Comparing minibinder variants against a Streptomycetaceae ATPase domain

The target is a histidine kinase/HSP90-like ATPase domain-containing protein from Streptomycetaceae.

Target sequence: MTATTFGTGPAADLSAQFPVLPAPRPGLFLRQRLGGITAHLTADQETVHTVRSLALTVLVAHGVDLETAESAQLVLSELIGNAVRAGGEHVPLVVEVHRAEHDAVVTVHDPLADVGPRRTGTAPDSDEAESGRGLVLLDVLAPGWTVSPSAIGKRIRCRIPAAS

Starting minibinder: SEEEEIKKLLEEQAEKFVEGDIEKAKELKEKILEKAKDPKNVEIILKILKKIKKEIKDIPEEEIMAFEFFILYIKLGMTQEKAFRIVFYGE

All structures and binding effects described here are computed predictions, not laboratory measurements.

The first candidate swaps three binder residues, F17K/K29E/E61R. F17 rests on target P149 and S150, K29 hydrogen-bonds to the backbone of target I152, and E61 forms a salt bridge with target R31. The result is a large predicted loss against the start, with no reliable binding pose. Glutamate cannot donate lysine's hydrogen bond, arginine probably repels R31, and K17 puts charge on a largely nonpolar contact.

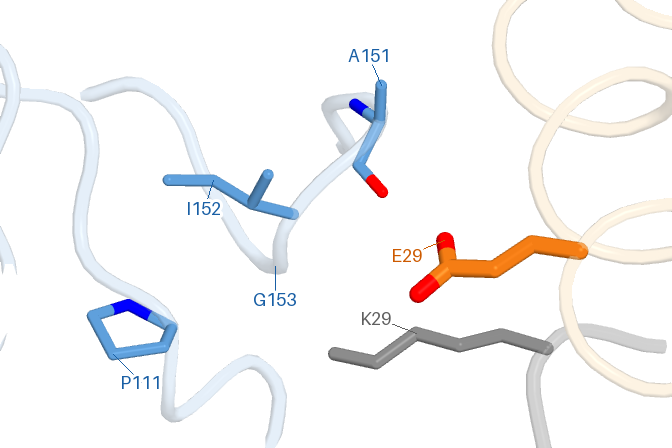
Binder swap K29E, with the old side chain gray, the new one orange, and target P111, A151, I152 and G153 blue. Only one of the repeated predictions is pictured each time, with dashes for its possible hydrogen bonds; only those that persist from model to model count as bonds in the text.

Again from the start comes F17L/K26N/I74E. F17 lies on target P149 and S150, K26 pairs with target D114, and I74 touches target P92. Predicted affinity is much higher, and this becomes the running best. L17 adds target A151, N26 trades the salt bridge for packing on target A113 and G153 and a hydrogen bond to the G153 backbone, and E74 still meets P92. The shorter side chains at 17 and 26 may fit this loop more closely, outweighing the hydrogen bonds lost from binder E63 and Y73 to target H109 and H90.

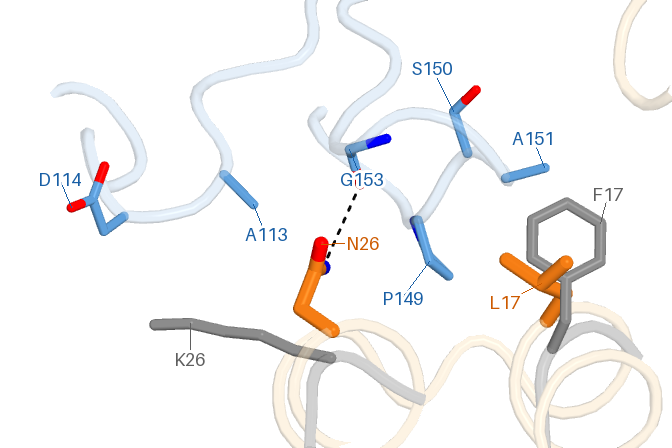
F17L and K26N beside target A113, D114, P149, A151 and G153.

L17F/I22L/E63K alters L17, on target P149 to A151; I22, on target V147 to P149; and E63, which bonds to the target's A151 backbone and R155. Together the swaps are predicted to destabilize the complex greatly, leaving its geometry uncertain. The start accommodates F17, so a likelier cause is lysine facing the positive R155.

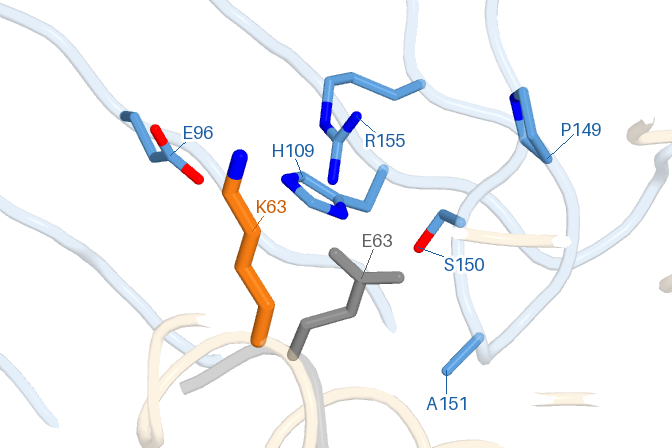
E63K overlaid on the earlier design's pose, near target H109, A151 and R155.

In F67I/Q80R, the outgoing phenylalanine covers target A151 and I152, and the glutamine hydrogen-bonds to target T42. Predicted affinity is far lower, and the binder cannot be placed with confidence. Isoleucine may lack the ring's reach, while arginine may be too long to sit beside T42.

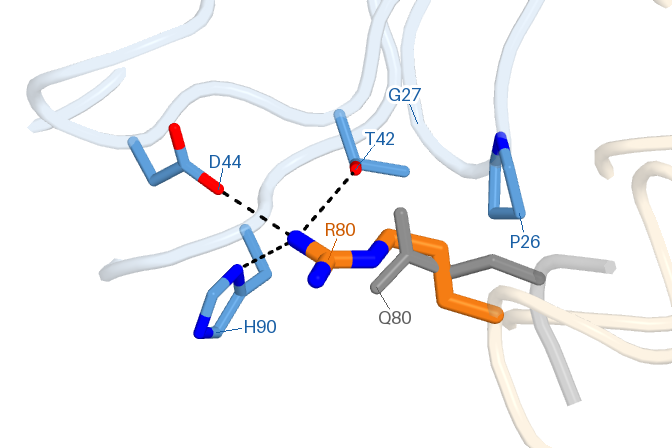
Q80R with target G27, T42, D44 and H90.

The next candidate is L17Y/A66M/Y89M. L17 lies along target P149 to A151, A66 only grazes target H40, V94 and I152, and Y89 leans on target P24 and F29. A large predicted loss follows, without a dependable pose. Methionine could crowd the space around position 66, although either tyrosine swap could also be responsible.

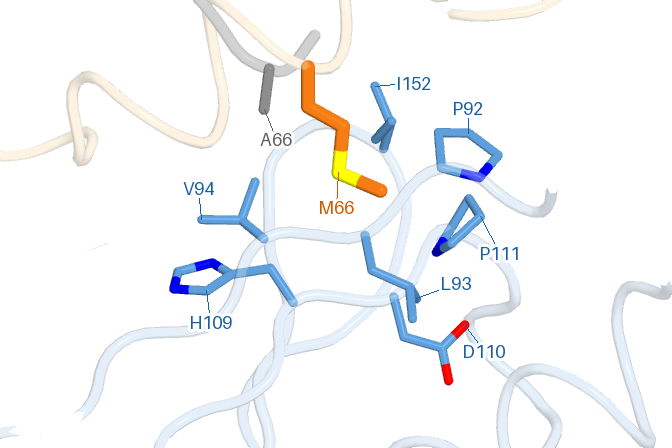
A66M among target P92, V94, H109 and I152.

L17K/F84L/F88V changes the leucine on target P149 to A151 and two rings in helix 5: F84 spans target P26 to F29 and H40, and F88 shares F29 and H40. This set is predicted to destabilize the complex severely, and no clear arrangement emerges. Smaller aliphatic groups probably cover this aromatic patch poorly, and lysine again brings charge to position 17.

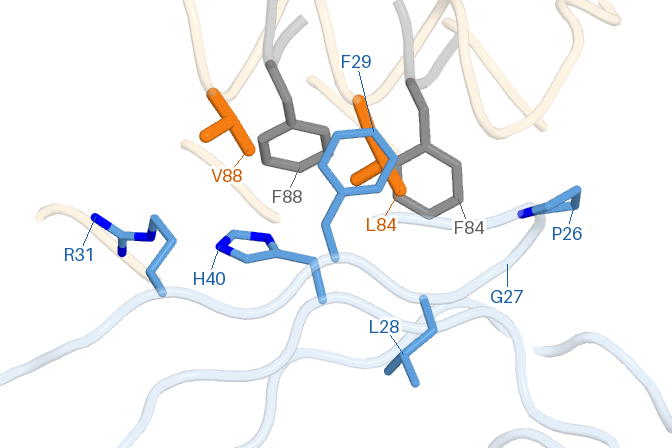
F84L and F88V against target G27, L28, F29 and H40.

E63F/F69N/Y73T falls within helix 4, where E63 pairs with target R155, and F69 and Y73 both press on target T42 and P92. Predicted affinity drops sharply. The new contacts are uncertain, but removing a salt bridge and shrinking two rings to small polar groups plausibly strips this helix of much of its grip.

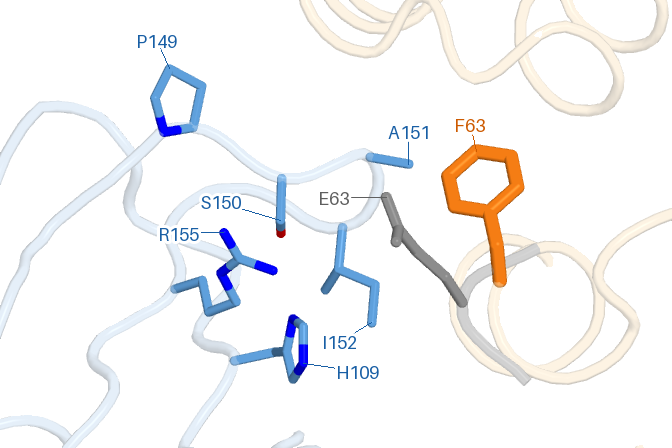
E63F near target H109, S150, A151 and R155.

With F70V/Q80P, the residues replaced are a phenylalanine on target P92 and P111 and the glutamine bonded to target T42. The pair brings a large predicted gain and is carried forward in the running best. V70 touches target P92 and I152, and P80 sits against target G27 and T42. Binder Y73 regains its hydrogen bond to the target's H90 backbone, while binder E62 and F88 now pack against target R31. The more compact residues may let helices 4 and 5 settle better, though neither swap can be credited alone.

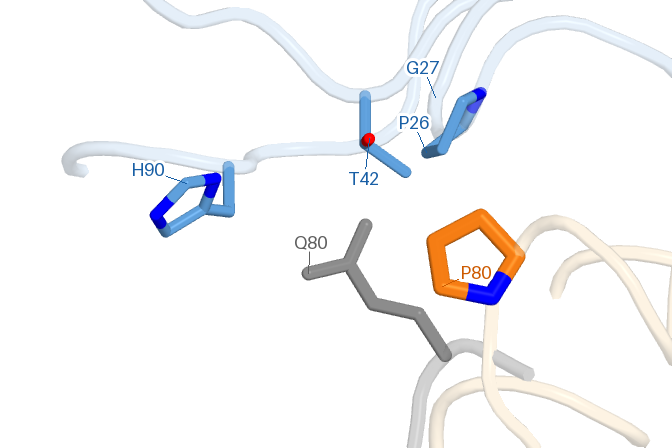
Q80P beside target P26, G27, T42 and H90.

On this new background, I22Q/K29E/V70F replaces I22, along target V147 to P149; K29, bonded to the backbones of target P111 and I152; and V70, on target P92 and I152. The predicted loss is large, with no trustworthy pose. Glutamine probably weakens a nonpolar contact, glutamate is a poor partner for backbone carbonyls, and restoring F70 may undo some of the preceding gain.

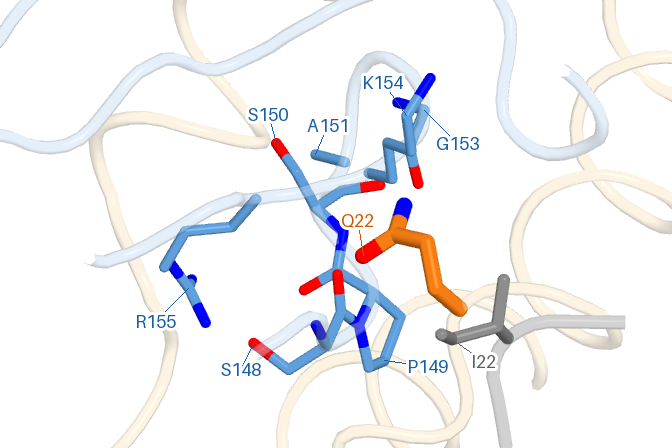
I22Q superimposed on the earlier pose, with target S148, P149 and S150.

L17W/A25W places tryptophans where L17 contacts target P149 to A151 and A25 just brushes P149. Predicted affinity is much lower, and the binding mode is unresolved. Two bulky rings aimed at the same proline may simply not fit.

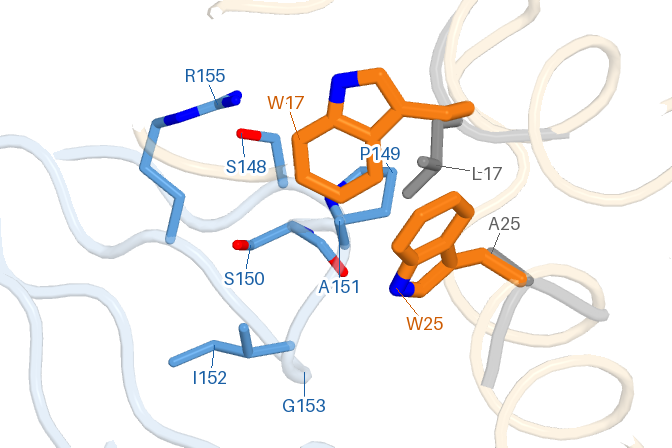
L17W and A25W laid onto the earlier pose, near target P149, S150 and A151.

In K29T/E81S/Y89W, K29 bonds to the target backbone at P111 and I152, E81 has no lasting target contact, and Y89 rests on target F29. The combination is predicted to destabilize the complex strongly and yields no convincing placement. Threonine is probably too short to reach lysine's partners, and tryptophan may fit awkwardly against F29.

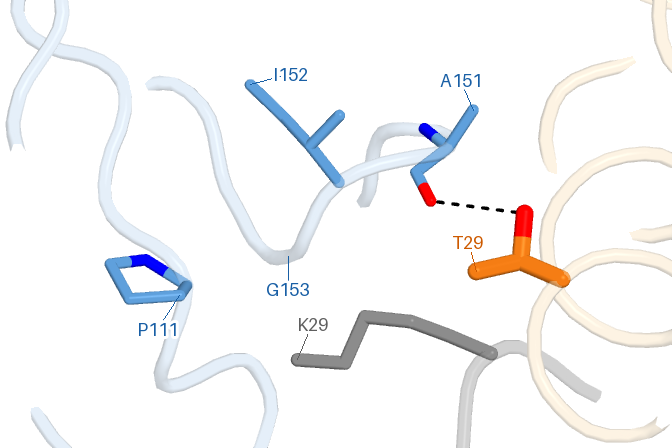
K29T with target P111, A151, I152 and G153.

I22S/F84I involves two separate patches, with I22 on target V147 to P149 and F84 on target G27 to F29 and H40. It gives a large predicted loss. No firm pose is available, but both swaps reduce nonpolar surface and could loosen both patches at once.

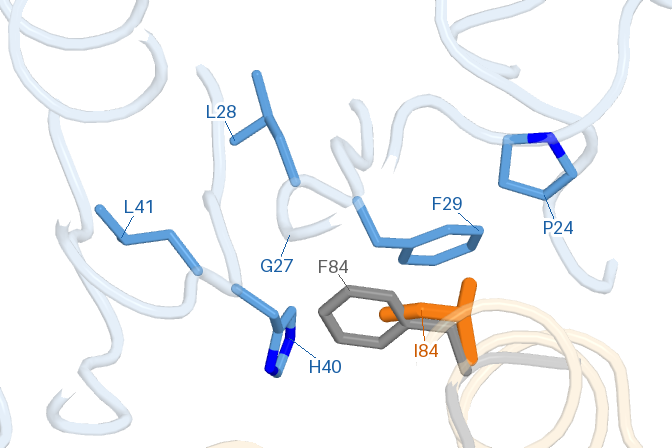
F84I overlaid on the earlier pose, beside target G27, L28, F29 and H40.

Next is E62L/I64F. E62 forms a salt bridge with target R31 and touches target T38 and H40, whereas I64 makes no consistent contact with the target. Predicted affinity falls steeply, and the interface is poorly defined. The missing charge pair is a plausible cause, though a ring at 64 might also disturb the binder's own packing.

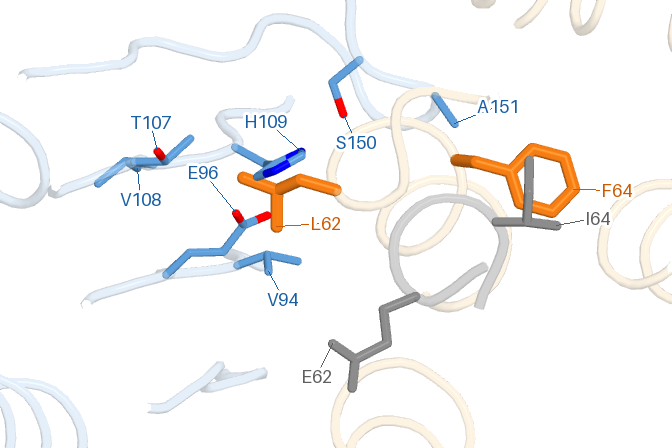
E62L and I64F placed on the earlier pose, with target V94, E96, H109 and A151.

Q13I/G20F/R85Y changes Q13, hydrogen-bonded to the backbone of target A151; G20, a loop residue skimming target P149; and R85, which has no regular target partner. The outcome is a large predicted loss with no settled pose. These sparse contacts explain little, although isoleucine cannot keep the side-chain hydrogen bond and the binder's loop may need glycine's flexibility.

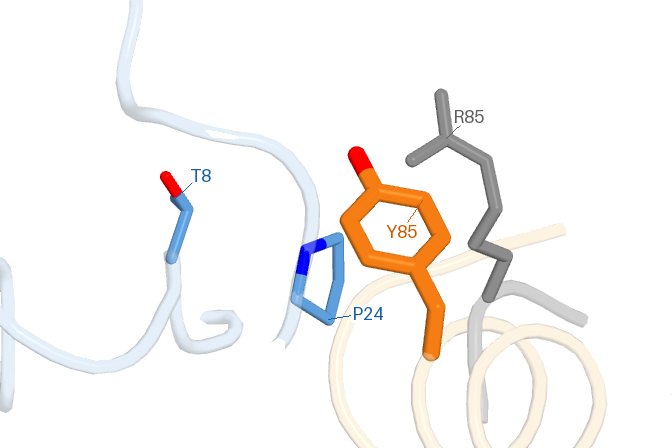
R85Y superimposed on the earlier pose, near target T8 and P24.

I22E/F84L returns to the isoleucine on target V147 to P149 and the ring on target G27 to F29 and H40. These swaps are predicted to destabilize the complex greatly, and new contacts cannot be assigned. Burying a charge at 22 is probably costly, and leucine lacks phenylalanine's broad, flat face.

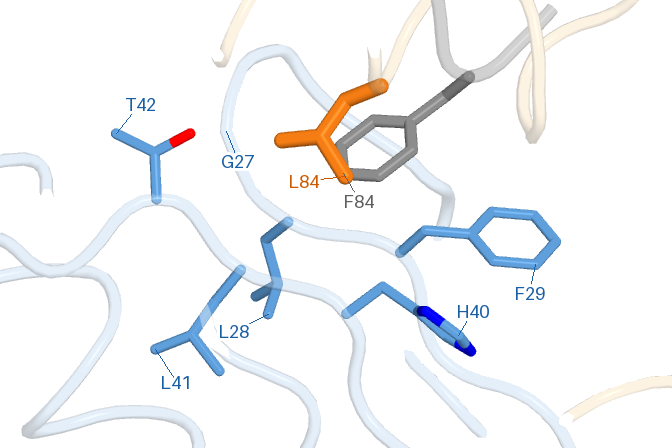
F84L against target G27, L28, F29 and H40.

E63K/V70F replaces the glutamate paired with target R155 and the valine on target P92 and I152. Predicted affinity is far below that of the running best, with the binder's position in doubt. Earlier designs accommodate F70, which again points toward charge reversal at 63, without isolating it.

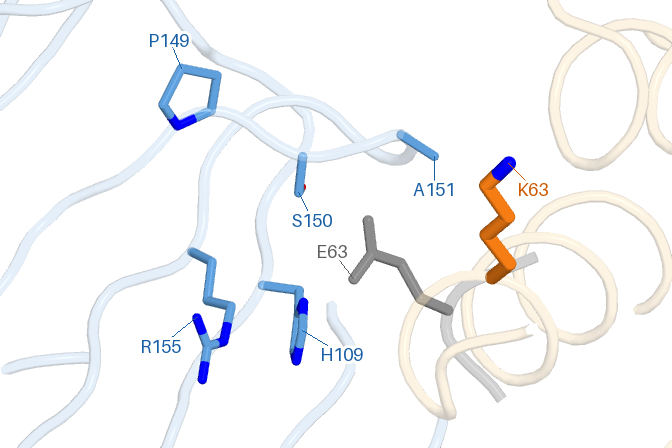
E63K beside target H109, S150, A151 and R155.

In Q13F/F84I, the glutamine bonds to the target's A151 backbone and the phenylalanine covers target G27 to F29 and H40. A large predicted loss results, and no credible pose is found. A missing hydrogen bond at 13 and poorer coverage by branched isoleucine at 84 may both contribute.

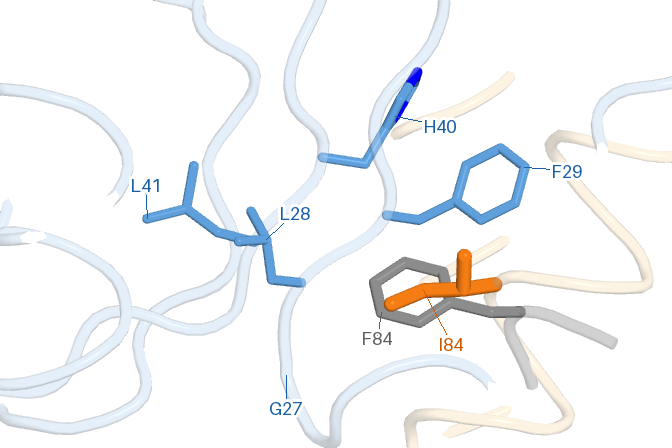
F84I laid onto the earlier pose, among target G27, L28, F29, H40 and L41.

The best design overall carries F17L/K26N/F70V/I74E/Q80P, with much higher predicted affinity than the start and a confidently modelled interface.

Final sequence: SEEEEIKKLLEEQAEKLVEGDIEKANELKEKILEKAKDPKNVEIILKILKKIKKEIKDIPEEEIMAFEFVILYEKLGMTPEKAFRIVFYGE

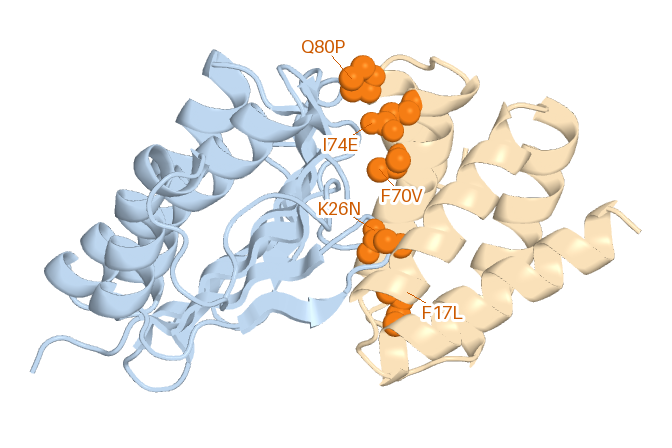
The whole final complex, with the target pale blue, the binder pale orange, and side chains that differ from the start as orange spheres.

Because the swaps always come in groups, the preferences of single positions remain inferences. Along target V147 to G153, the predictions favor medium-sized nonpolar side chains at binder 17 and 22, a ring at 67, and polar groups that bond to the target backbone, as binder Q13, N26 and K29 do. They also favor acidic residues at binder 62 and 63, opposite target R31 and R155.

Around target T42 and P92, the favored binder combines the rings of F69 and Y73 with compact V70 and P80, and tolerates glutamate at 74. Over target F29 and its neighbors, it keeps the aromatic F84, F88 and Y89. The predictions argue against reversing the charge at binder 29 or 63, removing it at 62, putting charged or polar groups at 17 or 22, adding bulk at 20, 25 or 66, and shrinking the rings that remain at the interface.